# Mutating a minibinder against a bacterial DUF4351 protein

The target is a bacterial DUF4351 domain-containing protein.

Target sequence: MELEEMLGRKRQEEGRVQGRQEGRVELLTKLLRLKFGALDAETERRVQGADEVELDRWAERVLTAERLADVFA

Starting binder: SSGLSEEAIEAIADYLVENGYLDPEDEESEDLLEEIFEHADPIIVAMLMVYFKIAKAFGAEEEYVEVVRNAPDDEALEEELEALVDEAKEEAAA

Computed backbone of the complex, before any changes:
């Protein structure tokens, strides 16, 4: 009970401390750059302004999207 | 528990198999899928999948699994996966 417990505890703490939103935004931005290459300023602003529901939805789409636009559709 | 929907889980598995990242008859692929789907945070799962694609492209699947199993928290996991990719890119450029 090592990685799963640590990730589960981290997620629970993040649910209690909504101020961690900024870290999640930065991670999603990095993942988009890794998968799709450089992002334009509009895309970076869109991710920067996302709420928790949008971040989760877009994260799920990063997994399967073929194009950057498919993440945001 | 998972932060991913059942629909997303199935789509992810189909995507990975269709694009040659996983072989559904391969025992190592099944182990990796199980680890990925036990995470609760969709963003962490996305991180795991994006870095796995890169690690696989460089033939570093064993190193990737070791990082995922041993990282003590999400920050360490991200840092160690990033280091893995940086090292793999350096070796490829040599």
């Amino acid at each position: 009970m090592e990685l799963e417990e640590m990730l589960g505890r981290k997620r629970q703490e993040e649910g209690r401390v909504q101020g961690r939103q900024e870290g999640r935004v930065e991670l999603l931005t990095k993942l988009l750059r890794l998968k799709f290459g450089a992002l334009d300023a509009e895309t970076e602003r869109r991710v920067q302004g996302a709420d928790e529901v949008e971040l989760d939805r877009w994260a799920e789409r990063v997994l399967t999207a073929e194009r950057l636009a498919d993440v945001f559709a | 528990s998972s932060g991913l929907s059942e629909e997303a889980i199935e789509a992810i598995a189909d995507y990975l198999v269709e694009n040659g990242y996983l072989d559904p008859e391969d025992e190592e692929s099944e182990d990796l899928l199980e680890e990925i789907f036990e995470h609760a945070d969709p963003i962490i799962v996305a991180m795991l999948m994006v870095y796995f694609k890169i690690a696989k492209a460089f033939g570093a699947e064993e190193e990737y699994v070791e990082v995922v199993r041993n990282a003590p928290d999400d920050e360490a996991l991200e840092e160690e996966l990033e280091a893995l990719v940086d090292e793999a890119k350096e070796e490829a450029a040599a």

All structures and effects on binding described here were computed, not measured by experiment.

## Helix 4 and the loop before it

With the starting design as the reference, the first mutant combined E38K and I43S. Binder E38 had no steady contact with the target, while I43, on helix 4, nestled against target R24, L27, L55 and A59. Predicted binding went down sharply, and the model could not place the binder with confidence. A small, polar serine probably cannot fill that largely greasy patch, although E38K may have contributed.

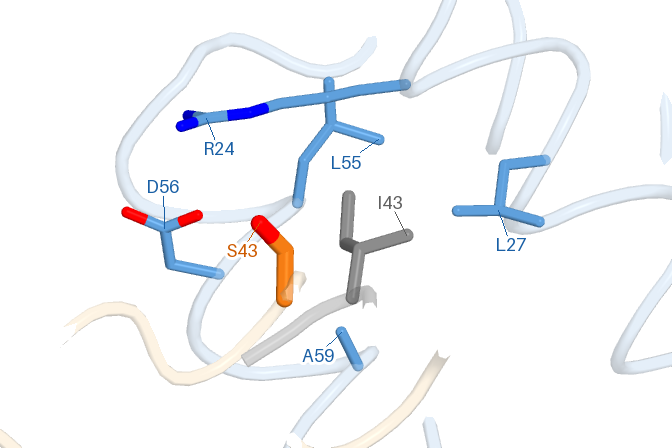
I43S near target R24, L27, L55 and A59, with the old side chain in gray, the new one in orange and target residues in blue. Only one of the repeated predictions is pictured each time, with dashes for its possible hydrogen bonds; the text follows the consensus of the predictions, so the two can differ.

Next came D41I and A46G. The binder's loop residue D41 formed a salt bridge with target R24, despite lying near the like charge of target D56, and A46 touched target A59. The predicted outcome was a heavy loss, with no reliable pose. Isoleucine cannot pair with arginine, and glycine both removes a methyl group and tends to destabilize helices, so either could be responsible.

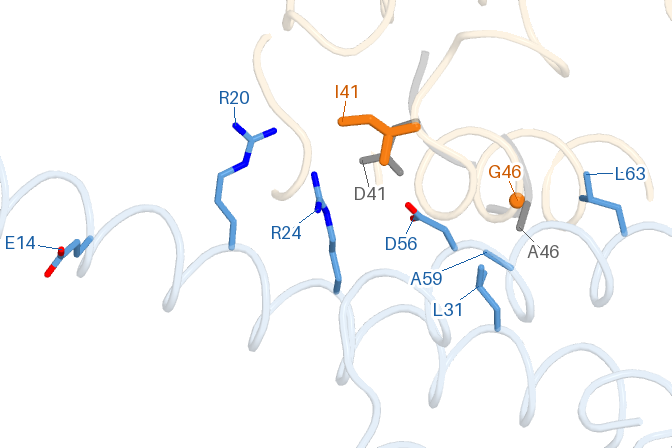
D41I and A46G with target R24, D56 and A59.

Y15F and M47E changed a helix 1 tyrosine that grazed target L63 and a helix 4 methionine that lay against target L27 and L31. With both applied, binding was predicted to be greatly reduced, and no convincing complex emerged. Pressing a charged glutamate against leucines seems the likelier problem, since burying a charge is costly.

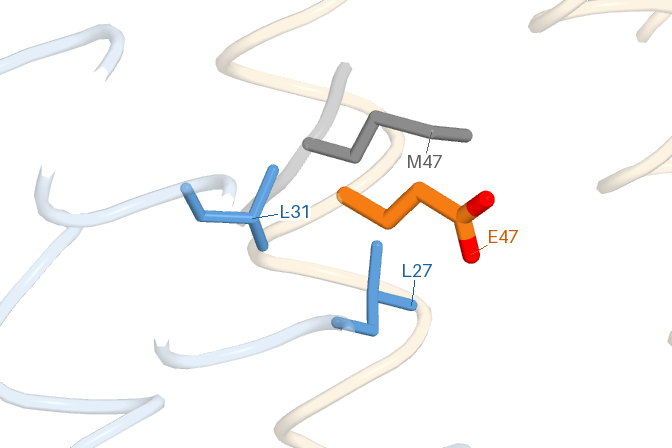
M47E beside target L27 and L31.

D41Y again replaced the binder's partner for target R24, this time alongside P72F, in a loop with no steady target contact. The modeling suggested much looser binding and gave no trustworthy pose. Like isoleucine, tyrosine lacks the negative charge needed for the salt bridge, though losing the proline could also have disturbed the fold.

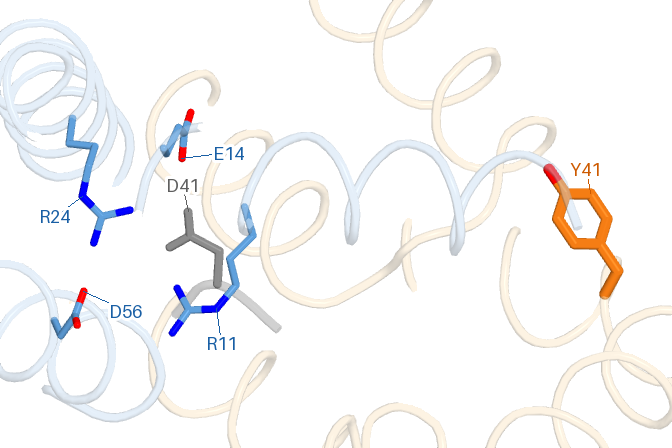
D41Y laid onto the reference pose, near target R24 and D56.

P42L was paired with R69N. Binder P42 rested on target D56, while R69, on helix 5, had no lasting contact. In this binder, the pair reduced predicted binding and left the placement uncertain. Proline fits well at the start of a helix, and a longer, more flexible side chain may suit this spot less.

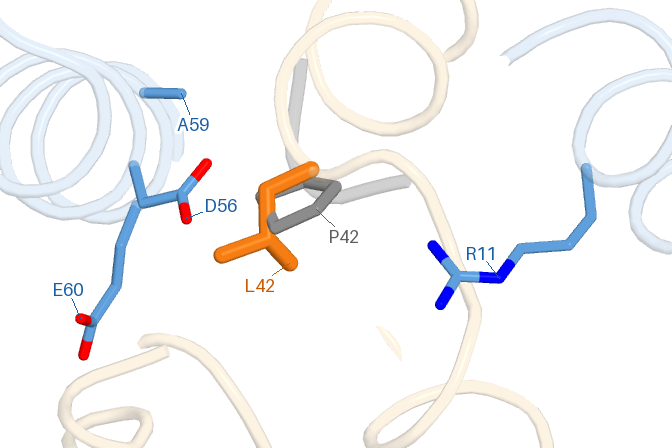
P42L near target D56, A59 and E60.

I43W and I44T changed neighbors on helix 4: the isoleucine seated among target R24, L27, L55 and A59, and another that only brushed L27. Predicted binding went down. W43 kept the old partners, reached target L28 and hydrogen-bonded to D56, while T44 made no steady contact. But the binder shifted, breaking the D41 salt bridge and pulling L4 off target E60, while P42 slid from target D56 to E60. The large ring may have won its contacts at its neighbors' expense.

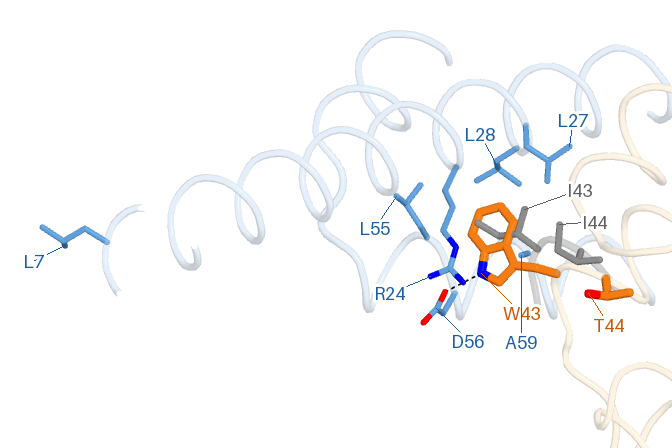
I43W and I44T with target R24, L27, L28, L55, D56 and A59.

## Position 46 and the surrounding helices

A46M and E82D altered the binder alanine touching target A59 and a helix 6 glutamate that formed a salt bridge with target K30. The predicted outcome was a gain, and this mutant became the reference. M46 spread across target L31, A59, E60, V62 and L63, and D82 preserved the salt bridge. As the pose shifted, binder Y15 took over from M49 against target L63. The extra hydrophobic contact could have helped, but its effect cannot be separated from that of the shorter acid.

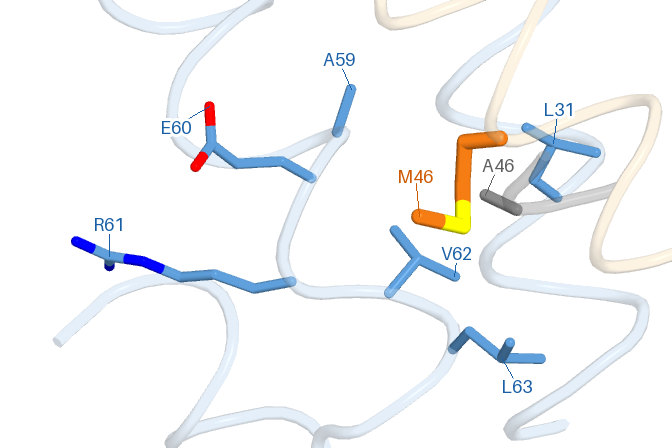
A46M among target L31, A59, E60, V62 and L63.

L48I and L77F changed leucines on binder helices 4 and 6, neither in steady contact with the target. With these applied, computed binding was strongly reduced, and the model settled on no dependable pose. The contacts offer no explanation, though the new shapes may have upset the binder's own packing.

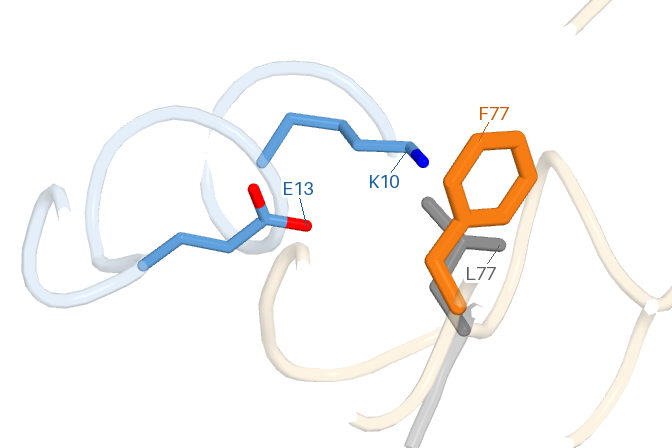
L77F laid onto the reference pose, with target K10 and E13.

The next mutant combined A40G, at a loop position with no steady contact, and M46A, which undid the methionine spanning target L31, A59, E60, V62 and L63. The modeled complex suggested tighter binding, and this became the reference, carrying A40G and E82D. A46 again touched only A59, and G40 made no steady contact. In the shifted pose, binder F37 and M49 met target L63 and E78 leaned on K30, while L4 and A8 left target E60 and I12 left L63. Methionine was evidently dispensable. Glycine may have let the loop settle differently, but it was not tested alone.

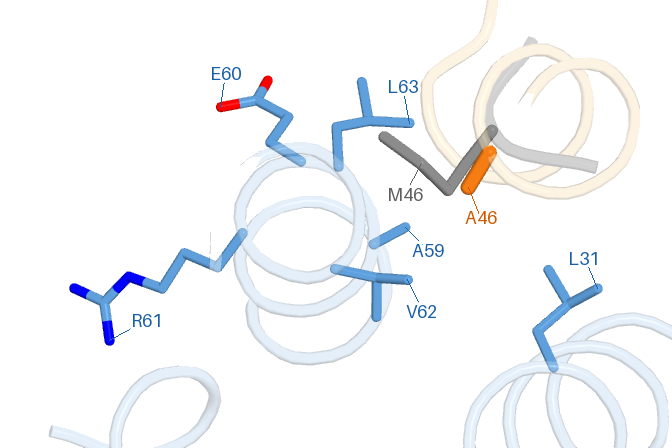
M46A with target L31, A59, E60, V62 and L63.

## The acidic residues and position 43

D41K and V45I replaced the aspartate paired with target R24 and a helix 4 valine that had no steady contact. Together they reduced predicted binding severely. Neither new side chain engaged the target. Binder L4, Y15 and I43 picked up target E60, T64 and L28, respectively, but F37 lost L63, I43 lost L55 and E78 no longer lay against K30. Turning a salt bridge into a pair of like charges is a plausible cause.

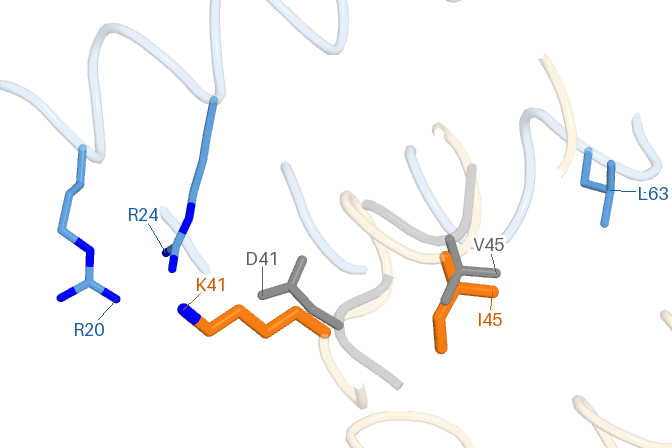
D41K and V45I with target R20, R24 and L63.

I43T came with E78Q. Binder I43 still sat among target R24, L27, L55 and A59, and E78 both touched target K30 and formed a salt bridge with it. Predicted binding went down. T43 retained R24 and L27 but fell short of L55 and A59, and the neutral Q78 traded K30 for L27. Both the reduced hydrophobic contact and the missing charge pair probably cost something.

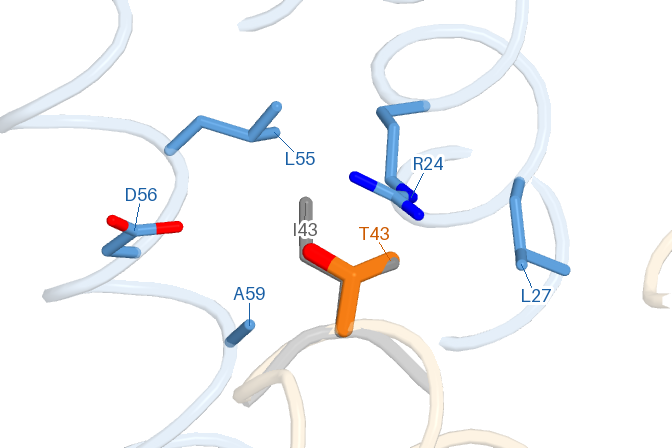
I43T near target R24, L27, L55 and A59.

Y21W and I43Y changed a binder loop tyrosine that skimmed target R20 and, once more, the isoleucine in the patch around target L27 and L55. The predicted outcome was a large loss. W21 had no steady contact. Y43 kept the isoleucine's partners, added D56 and hydrogen-bonded to the backbone of L55 and D56. However, the pose moved, taking binder A46 from target A59 to L63 and E78 out of its packing against K30. As with tryptophan, an aromatic ring may be too bulky here.

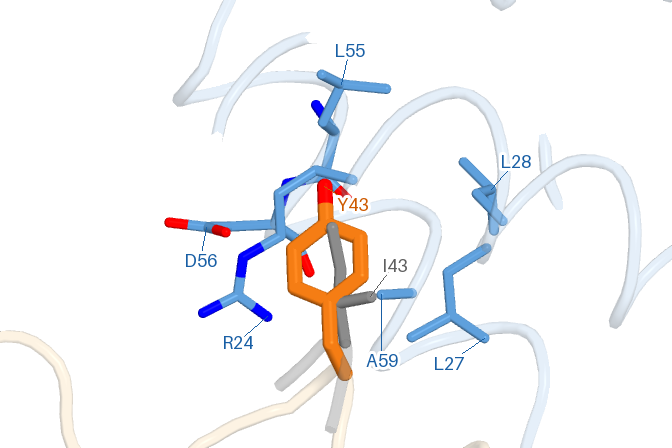
I43Y among target R24, L27, L55, D56 and A59.

Y21I and E78K replaced that same lightly touching tyrosine and the glutamate paired with target K30. With these applied, binding was expected to be much weaker, and no credible pose was found. Lysine would face another lysine, so repulsion is a reasonable guess. Both mutants at position 78 gave up the acid, though each carried a second mutation.

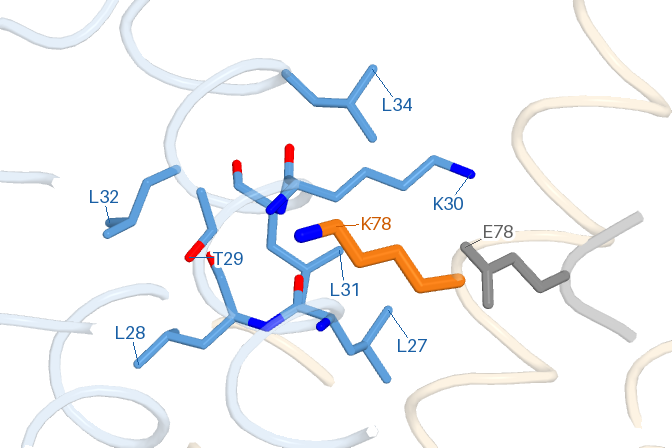
E78K laid onto the reference pose, near target L27, K30, L31 and L34.

## Around the rim and along helix 4

D26Y and L33E fell on binder helices 2 and 3, where neither original residue held a contact with the target. The modeled complex suggested tighter binding, and the mutant became the reference, with both mutations carried forward. Neither Y26 nor E33 made a steady contact, so the interface does not explain the result. An indirect effect on the binder's fold is possible.

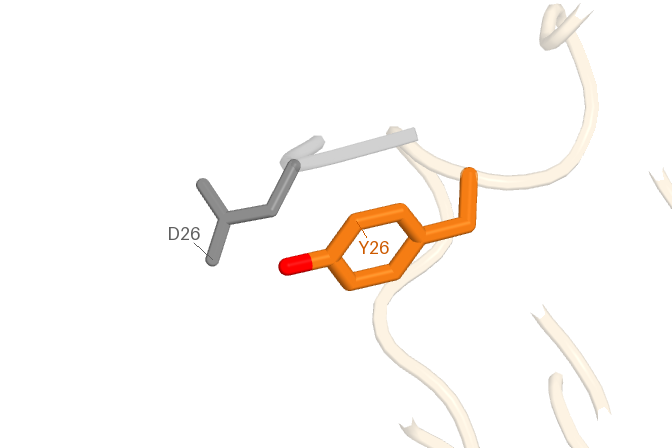
D26Y with the earlier binder laid onto the mutant's pose, and no target residue close enough to draw.

P42K and I43W changed the start of helix 4, where the proline now touched target D56 and E60 and the isoleucine contacted R24, L27, L55 and A59. In this binder, they reduced predicted binding. K42 touched only E60 and formed no salt bridge. W43 again added L28 and a hydrogen bond to D56, but binder D41 again lost target R24, and A46 lost A59. Because that salt bridge broke in both tryptophan mutants, the ring is the likely cause.

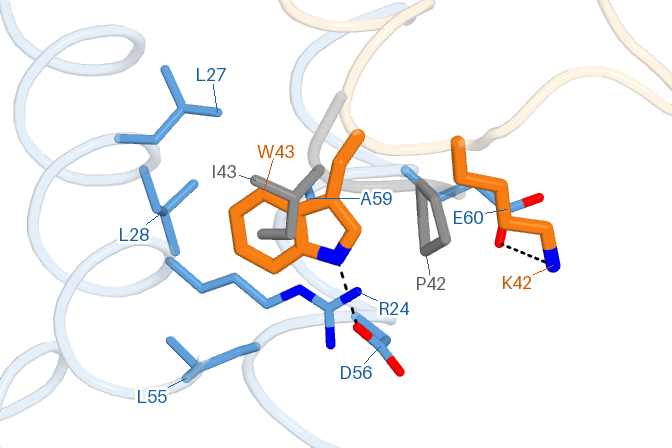
P42K and I43W with target R24, L27, L28, L55, D56 and E60.

P42H was combined with V50Y, replacing the proline against target D56 and E60 and a helix 4 valine against target L31 and L34. Predicted binding went down steeply. H42 kept both partners and hydrogen-bonded to D56, and Y50 still touched both leucines, but binder Y51 and I54 came away from L34. The larger ring at position 50 may have propped that end of the helix off the target.

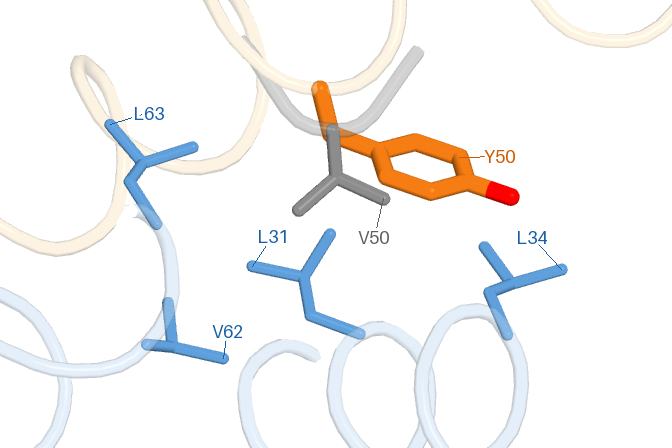
V50Y near target L31, L34, V62 and L63.

F37W and D41E enlarged the helix 3 phenylalanine lying on target L63 and lengthened the aspartate paired with target R24. The predicted outcome was a major loss. W37 still touched L63, and E41 kept the salt bridge but came close to the negative charge of target D56. Binder I43 also traded target L55 for L28. Reach may therefore matter as well as charge at position 41, although the tryptophan could share responsibility.

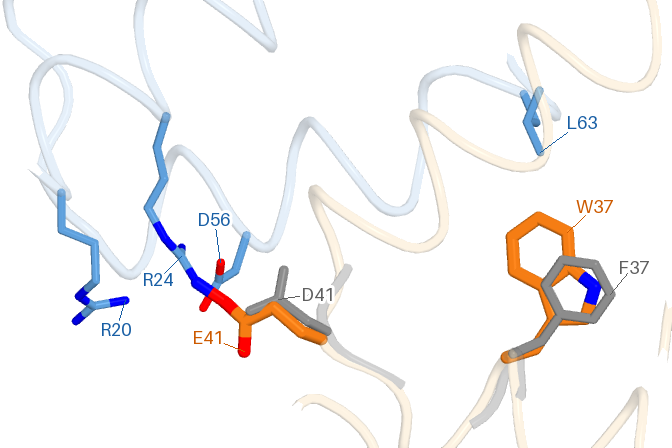
F37W and D41E with target R24, D56 and L63.

## What the target favors

The best design carried D26Y, L33E, A40G and E82D. It was predicted to bind far better than the starting binder, with a confidently modeled interface, although only D82 among the changed residues contacted the target.

Final binder: SSGLSEEAIEAIADYLVENGYLDPEYEESEDLEEEIFEHGDPIIVAMLMVYFKIAKAFGAEEEYVEVVRNAPDDEALEEELDALVDEAKEEAAA

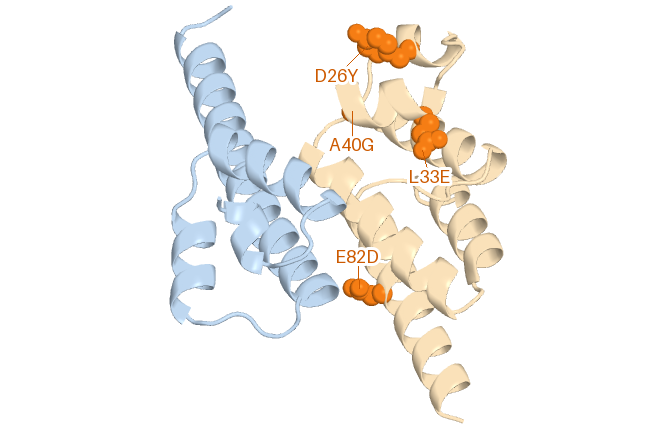
The final complex, with the target in pale blue, the binder in pale orange and side chains that differ from the start as orange spheres.

The predictions favor a hydrophobic face on binder helix 4. I43 fits among target R24, L27, L55 and A59, M47 covers L27 and L31, and V50 meets L31 and L34, with Y51 and I54 also against L34. Binder F37 and M49 cover target L63, and P42 rests on D56 and E60. Alanine suffices at position 46, opposite target A59, though methionine was accommodated too.

They also favor acids facing the target's positive charges: a short aspartate at binder position 41 for R24, and E78 and D82 for K30.

Since mutations came in pairs, the warnings are inferences. The models argue against small polar or aromatic residues at position 43, a charge at 47, a bulky ring at 50, replacing P42 or D41, and removing the acid at 78. New hydrogen bonds did not rescue predicted binding when neighboring contacts were lost.